The starting design is an antibody Fv placed against a KTSC domain-containing protein from Bacillales. All structures here are modeled, so read every effect on binding as a prediction rather than a measurement.

Target sequence: MTNHISGGNTVKSNRIKTVQVYKRDKWNMLNVEINGKTLILREISEEWGEECHTFLSRPAMMHWAEERFSPERFKGTEEERRQILENFRNI

Starting design: VH: EVQLVQSGAEVKKPGSSVKVSCKASGYTFTSYSIHWVRQAPGQGLEWIGEIYPYYDIEKYNQKFKDRATLTVDKSTSTAYMELSSLRSEDTAVYYCARKISNGRGPALEVWGQGTLVTVSS VL: DIQMTQSPSSVSASVGDRVTITCKASQSISGDLAWYQQKPGKSPKLLIYKRNNLASGVPSRFSDSGSGTDFTLTISSLQPEDFATYFCQQRKGGRFTFGGGTKVEIK

The predicted pose of the binder on its target:
């Protein structure tokens, strides 16, 4: 989905979009902001707070995601883990 | 250099409100939460709440949720803590603090200098 | 809420002594515990984060240990500048809580 500003003047649409990878609530969510090749990942967890990561490529982001959501580190169901990684792949 | 600079000391009457400011510099303001912690004279540290500026979302210690309001002004990189219905036991030094960088846990790395709020008749 | 109980509430020790301060959580926490030093009239200073990671400029005589509910800060050889109050802090369940503090006084 793209964000567009509609109007009478031919203002070019904003190419920045945000993809939600997961959201349990406002204190437990992960979004990725896409601006051209730049990917800004913002994760919030009530357990440890917030983190912000900037990636300059999708492979770099995927490498991070696979580590963050590895079976050893992920504290949730295998189904949740796989769904989160699939959501990353579809960014 | 990362800095948090707070507004000056205040003397308030019971029943009034106080709003303490915390101006941040030296880092990307929207990417780190700002926490508020107070310390009554001779006492320990008491967490009031936190605000994450990027989404302008807050969380409060239940003790304060009905009286404290945390806000930010992103254009000036400034956080605010307002405490209403002041009582003498609210006399304390109020600190703002910034969360430590990514991957380093739930720690408060940078602290403001503190703002003494004295509540007396 | 998770209660953080620090002991002792104060200790008087000599330069060169080994000082141990304990924090006990009312329920198991992740082990992401932080320690702060506060000198009179000053803001708290982050000392240790995330299990034996010293904050910038903190000397190696400071260390911590523990897991679950029991955590310990150790000063291996007390120095005159270590006279201060020490606090532990945790954030399990989205609630920031501090221990009551331990005042370290130099004899």
């Amino acid at each position: 989905m793209t964000n567009h500003i509609s109007g009478g003047n031919t203002v070019k649409s904003n190419r920045i979009k945000t993809v939600q990878v997961y959201k349990r609530d406002k204190w437990n969510m992960l979004n990725v902001e896409i601006n051209g090749k730049t990917l800004i990942l913002r994760e919030i967890s009530e357990e440890w707070g917030e983190e912000c990561h900037t990636f300059l490529s999708r492979p770099a982001m995927m490498h991070w995601a696979e580590e963050r959501f590895s079976p050893e580190r992920f504290k949730g169901t295998e189904e949740e883990r796989r769904q989160i990684l699939e959501n990353f792949r579809n960014i | 250099e990362v800095q948090l600079v707070q507004s000056g000391a205040e003397v308030k009457k019971p029943g009034s409100s106080v709003k303490v400011s915390c101006k941040a510099s030296g880092y990307t303001f929207t990417s780190y939460s700002i926490h508020w912690v107070r310390q009554a004279p001779g006492q320990g540290l008491e967490w009031i709440g936190e605000i994450y500026p990027y989404y302008d979302i807050e969380k409060y210690n239940q003790k304060f949720k009905d009286r404290a309001t945390l806000t930010v002004d992103k254009s000036t990189s400034t956080a605010y803590m307002e405490l209403s219905s002041l009582r003498s036991e609210d006399t304390a030094v109020y600190y703002c603090a910034r969360k430590i960088s990514n991957g380093r846990g739930p720690a408060l790395e940078v602290w403001g200098q503190g703002t003494l709020v004295t509540v007396s008749s | 809420d998770i209660q953080m109980t620090q002991s002792p509430s104060s200790v008087s020790a000599s330069v060169g002594d080994r000082v141990t301060i304990t924090c006990k959580a009312s329920q198991s926490i992740s082990g992401d515990l932080a320690w702060y030093q506060q000198k009179p009239g000053k803001s708290p200073k982050l000392l240790i984060y995330k299990r034996n990671n010293l904050a910038s400029g903190v000397p190696s005589r400071f260390s911590d240990s523990g897991s679950g509910t029991d955590f310990t800060l150790t000063i291996s050889s007390l120095q005159p500048e270590d006279f201060a109050t020490y606090f532990c802090q945790q954030r399990k369940g989205g609630r920031f809580t501090f221990g009551g503090g331990t005042k370290v006084e130099i004899k």

Numbering is sequential along the heavy chain (HC), light chain (LC) and target. CDR-H2 covers much of the site: HC Y52 and Y55 lie against target I44, HC I57 and K59 meet target W27, and HC Y54 and Y55 hydrogen-bond to target E33 and N31, respectively. CDR-H1 and CDR-H3 follow the target strand from E50 to H53, while LC G94 pairs backbones with target E46. Each variant is compared with the parent sequence, the best design up to that point.

HC Y54W+Y55V+E58R+K59I comes out behind in the prediction. It replaces both tyrosines that bond to target E33 and N31, along with the lysine against target W27. Losing those contacts may be the cost, but the variant cannot be placed reliably.

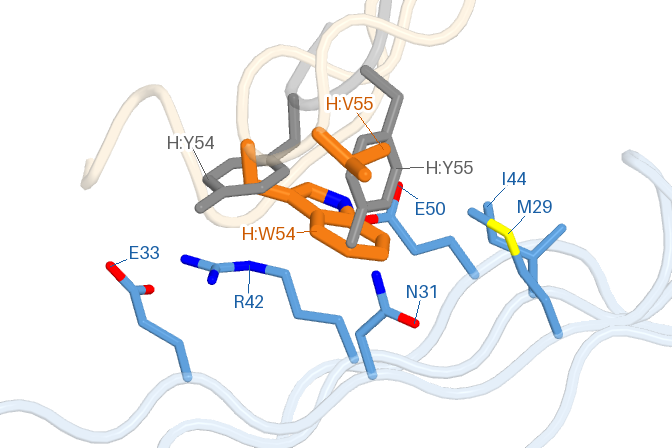
HC Y54W+Y55V near target N31, E33 and R42, with old side chains gray, new ones orange and target residues blue. These views use one predicted model apiece and draw its polar contacts as dashes; the text goes by what most predictions agree on, which may be fewer bonds.

With HC S33Y+Y52N+E58S, predicted affinity decreases sharply. In the parent sequence, HC S33 hydrogen-bonds to target E50 and HC Y52 covers target I44 and E50. Asparagine probably offers too little nonpolar surface, although no dependable model shows the new arrangement.

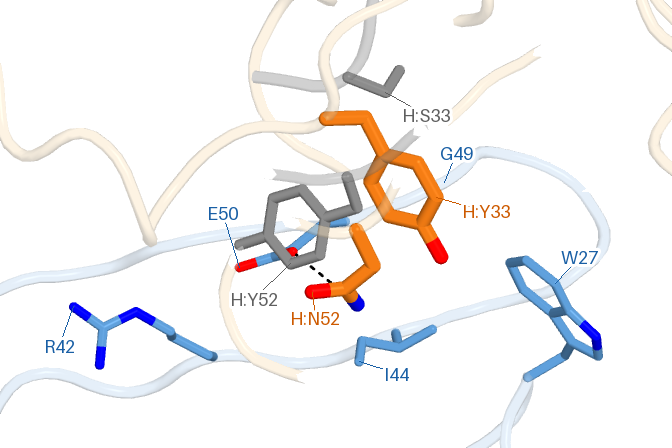
HC S33Y+Y52N beside target W27, I44 and E50.

The calculation disfavors HC E50D+Y54P+Y55F. Neither proline nor phenylalanine has the hydroxyl with which tyrosine can bond to target E33 or N31. That is a plausible cause, though the binding geometry is uncertain.

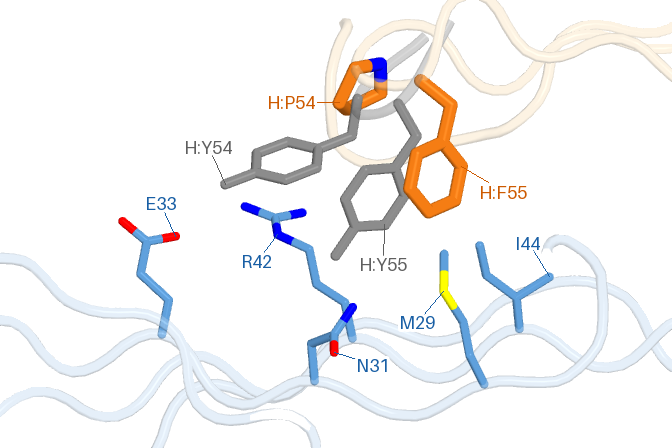
HC Y54P+Y55F, overlaid on the parent pose, near target N31, E33 and R42.

HC Y52V+P106A comes out ahead in the prediction and becomes the parent sequence. HC V52 keeps target I44 and E50 and adds W27, while HC A106 reaches target W48, where proline had no lasting contact. Nonpolar packing on the two tryptophans may outweigh the lost hydrogen bonds from HC S33 to target E50. HC E50 also escapes the like charge of target E50.

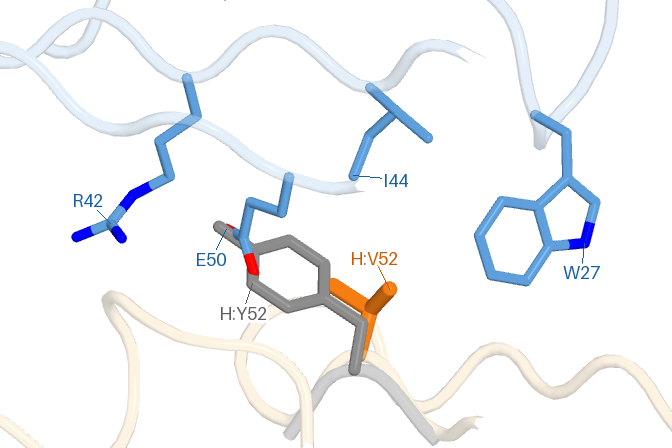
HC Y52V among target W27, I44 and E50.

HC T30D+Y32L+G103R is predicted to be damaging. HC G103 loses its backbone hydrogen bond to target E51 on becoming arginine, and HC N102 and Y55 lose theirs to target C52 and N31. The two CDR-H1 positions make little contact, which suggests that the bulky arginine unsettles CDR-H3.

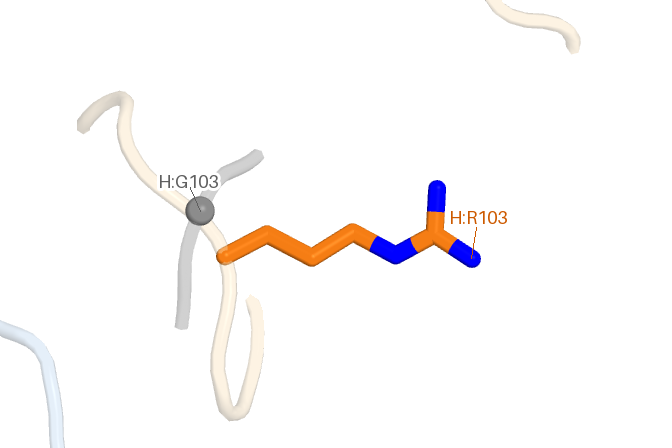
HC G103R, with the parent overlaid on the new pose and no target residue near enough to draw.

Predicted affinity decreases with HC V52I + LC S30D. The isoleucine touches the same target residues as valine. LC D30, however, brings a negative charge near target E47 where serine was uninvolved, making repulsion the likelier explanation.

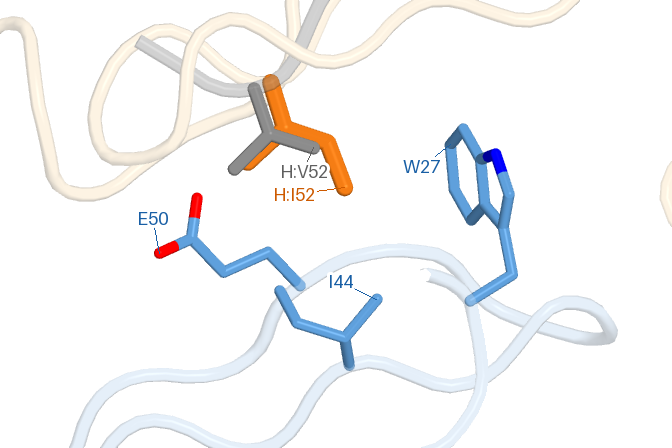
HC V52I against target W27, I44 and E50.

HC E50S+Y55D+N102I + LC R91H falls far behind in the prediction. All the replaced residues made contacts, including hydrogen bonds to target N31, C52 and E46. With no trustworthy pose, the loss cannot be traced to any one change.

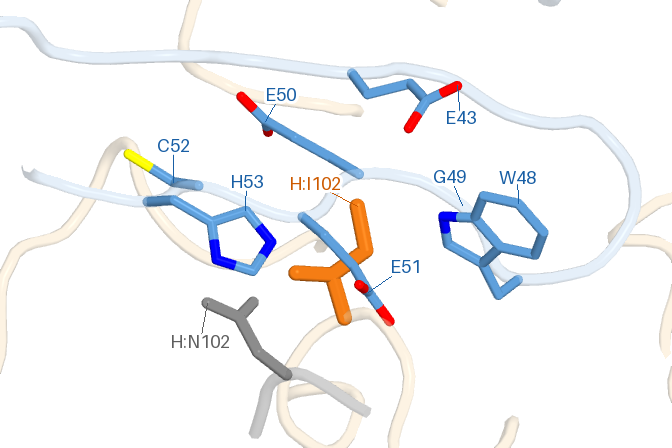
HC N102I, overlaid on the parent pose, near target E51, C52 and H53.

HC S31N+V52I+E58Q+G105S is favored by the calculation and carried forward. HC N31 stays against target C52 and, being longer than serine, also hydrogen-bonds to target R42. CDR-H3 trades contacts: HC N102 releases target E51 to H53, HC K99 and R104 settle against target W48, and the HC R104 backbone bonds to target E51. HC I52 again matches valine's contacts, so it may simply be compatible.

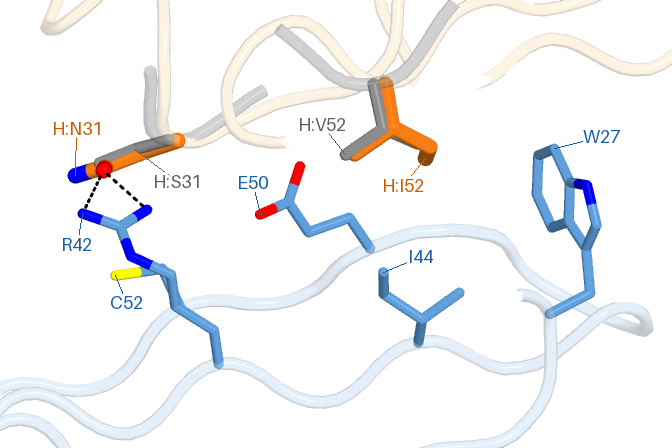
HC S31N+V52I with target W27, R42, I44 and C52.

HC I52H+S101Y+A106M is predicted to be tolerated, with no real gain, and is not kept. HC H52 only grazes the patch that isoleucine covered, HC M106 leaves target W48, and HC Y55 loses its bond to target N31. New contacts from HC Y32 and S33 around target E50 may compensate.

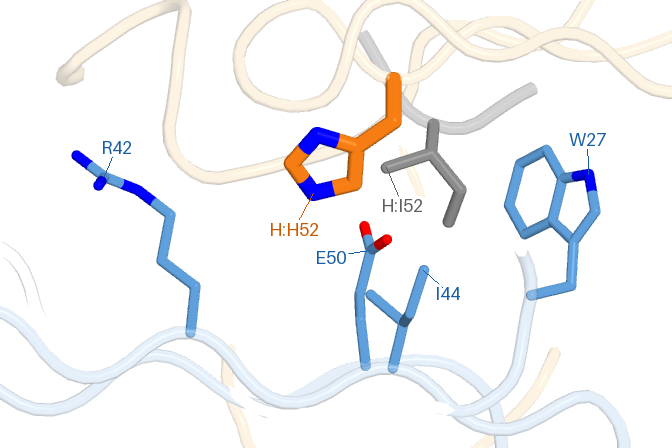
HC I52H near target W27, R42, I44 and E50.

Predicted affinity increases with HC N102G+G103D + LC F96I, the new parent sequence. The backbone hydrogen bond to target E51 moves with the glycine, from HC 103 to 102, perhaps because glycine lets the loop approach closely. HC Y54 regains its bond to target E33. LC 96 has no persistent contact before or after.

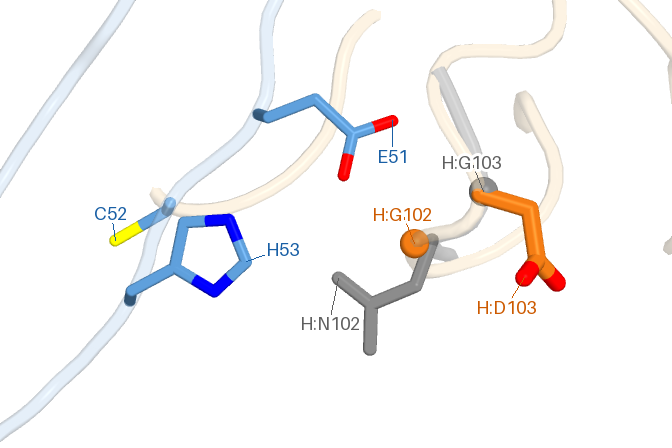
HC N102G+G103D alongside target E51, C52 and H53.

HC E109L + LC R51T is disfavored by the calculation. Neither position engages the target, so direct contacts do not explain the result. The effect may be indirect, as HC T30 and G102 lose backbone hydrogen bonds to target R42 and E51.

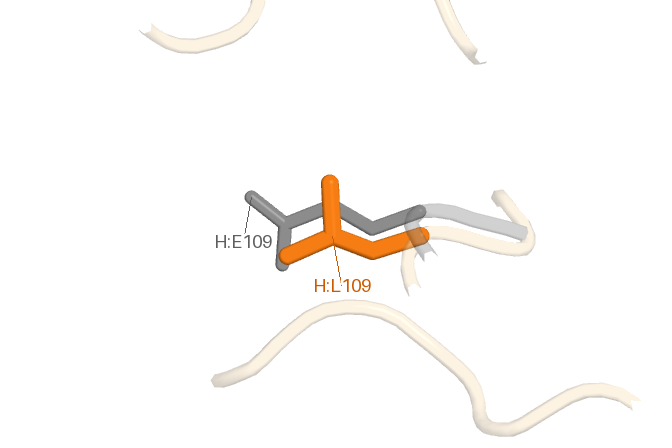
HC E109L, with no target residue within drawing range.

HC Y55F+S105H is predicted to be severely damaging. Phenylalanine retains the packing on target M29, R42 and I44 but cannot hydrogen-bond to target N31, while HC 105 stays peripheral. The missing hydroxyl is a natural suspect. Yet an earlier variant lost that bond without net cost, so the histidine or the lost bond from HC T30 to target R42 may contribute.

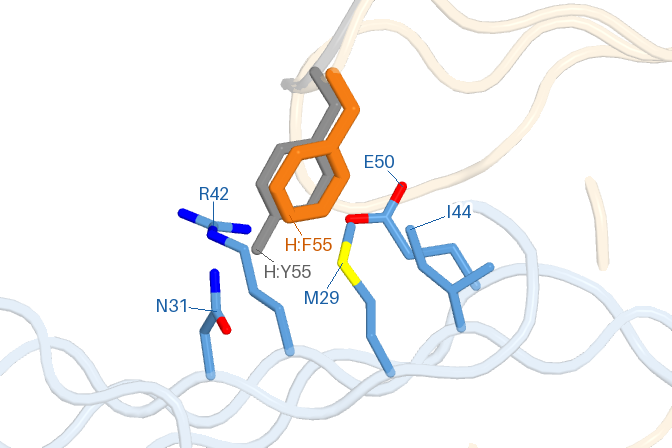
HC Y55F beside target M29, N31, R42 and I44.

HC P53I+I57M + LC R95V is predicted to be advantageous and becomes the parent sequence. The longer, flexible methionine keeps target K26 and W27 and extends to I44. HC K59 gains a salt bridge to target E46, and HC K99 returns to target W48. HC I53 and LC V95 make little or no contact, though they could help indirectly.

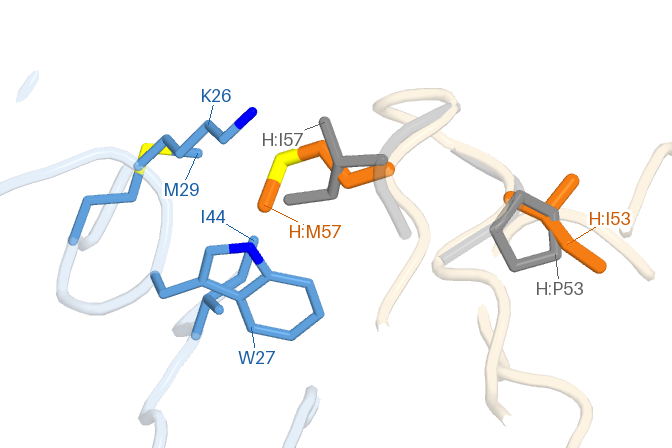
HC P53I+I57M near target K26, W27 and I44.

In the prediction, HC Y32W+S33D+G102S + LC G94P comes out behind. Proline, which has no backbone NH, gives up the pairing with target E46, and HC K59 loses its salt bridge there. The bond to target E51 shifts from HC 102 to 103. HC D33 gains a hydrogen bond to the target E50 backbone, but placing acid beside acid probably offsets it.

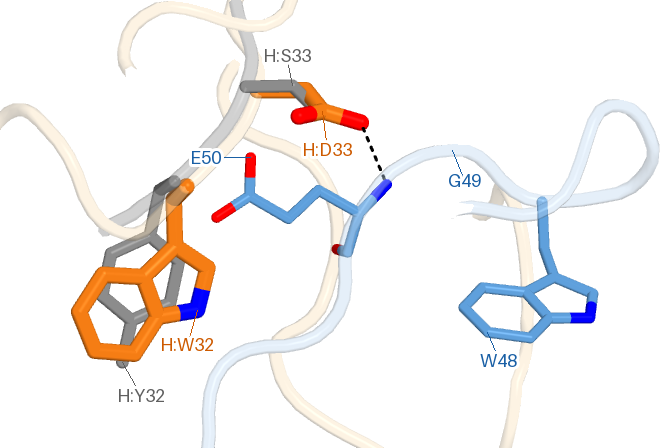
HC Y32W+S33D by target W48, G49 and E50.

For HC N31S+I52N, predicted affinity decreases. Serine gives up the bond to target R42, and HC N52 exchanges packing on target W27, I44 and E50 for a hydrogen bond to that glutamate. A polar contact seems a poor substitute for covering this patch.

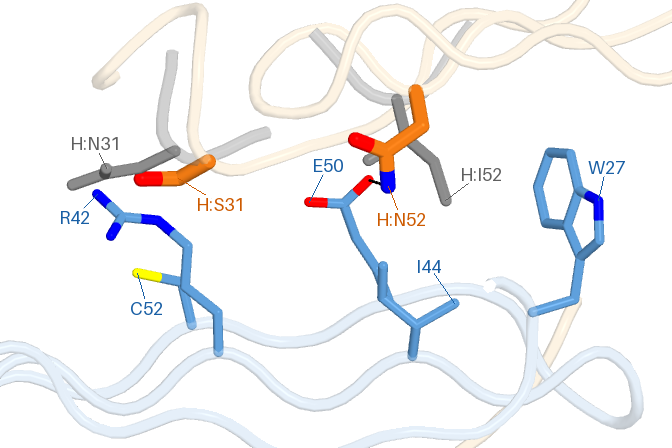
HC N31S+I52N with target W27, R42, I44 and E50.

The calculation disfavors HC Y55K+Q58Y+R104H. Of the tyrosine's partners, HC K55 keeps only target M29, and HC Y54 loses its bond to target E33. HC H104 preserves arginine's contacts without the like charge near target R68 and R73, but any relief appears too small to compensate.

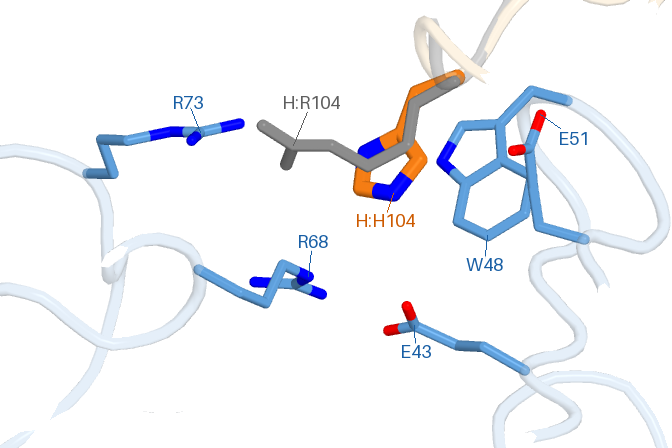
HC R104H among target W48, E51, R68 and R73.

HC I52N+S101M+R104K comes out behind in the prediction. HC N52 holds only target W27, and HC K104 loses the backbone bond to target E51 while remaining near positive target R68. The salt bridge from HC K59 to target E46 also goes. Any of these losses could contribute.

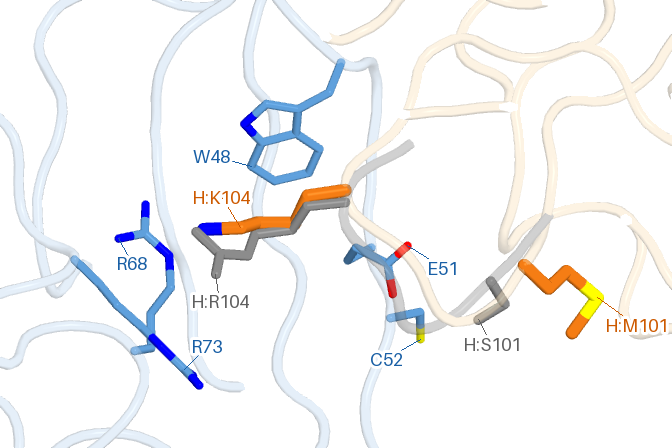
HC S101M+R104K near target W48, E51 and R68.

HC Y54R + LC G93D leaves predicted affinity about level, and the parent sequence stays. Arginine turns the hydrogen bond with target E33 into a salt bridge but also sits against positive target R42, so the effects may cancel. LC 93 only brushes target E46 in either form.

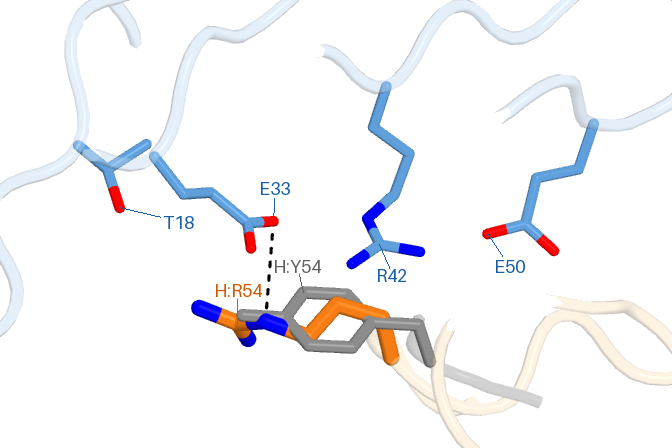
HC Y54R with target E33 and R42.

The best design overall comes out far ahead of the start in the prediction and has a confidently modeled interface. It carries HC S31N+Y52I+P53I+I57M+E58Q+N102G+G103D+G105S+P106A and LC R95V+F96I.

Final design: VH: EVQLVQSGAEVKKPGSSVKVSCKASGYTFTNYSIHWVRQAPGQGLEWIGEIIIYYDMQKYNQKFKDRATLTVDKSTSTAYMELSSLRSEDTAVYYCARKISGDRSAALEVWGQGTLVTVSS VL: DIQMTQSPSSVSASVGDRVTITCKASQSISGDLAWYQQKPGKSPKLLIYKRNNLASGVPSRFSDSGSGTDFTLTISSLQPEDFATYFCQQRKGGVITFGGGTKVEIK

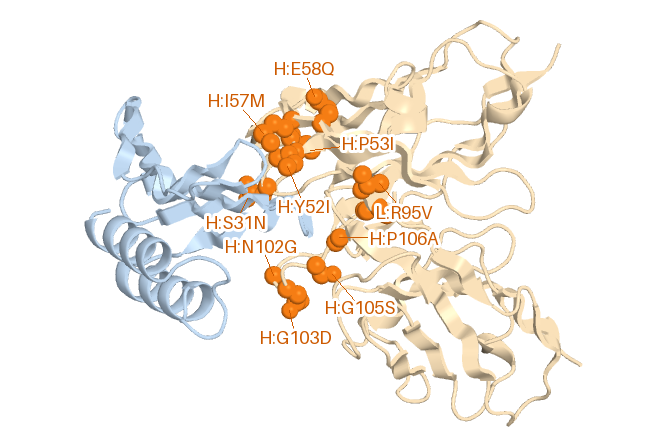
The final complex, with the target pale blue, the binder pale orange and side chains that differ from the start as orange spheres.

Because the changes came in groups, the preference at each position is an inference. The predictions favor nonpolar cover over target W27 and I44, from valine or isoleucine at HC 52 and methionine at HC 57. Around that patch they favor hydrogen-bonding side chains: HC Y55 for target N31, HC N31 for target R42, and HC Y54 for target E33, where arginine is also tolerated. Along the target's acidic stretch, they favor lysines at HC 59 and 99 opposite target E46 and E51, backbone bonds from HC G102, HC R104 and LC G94, and the long side chains of HC K99, HC R104 and LC R91 against target W48.

They weigh against replacing HC Y55, putting asparagine at HC 52 or proline at LC 94, and adding acids at HC 33 or LC 30, next to the target's own glutamates.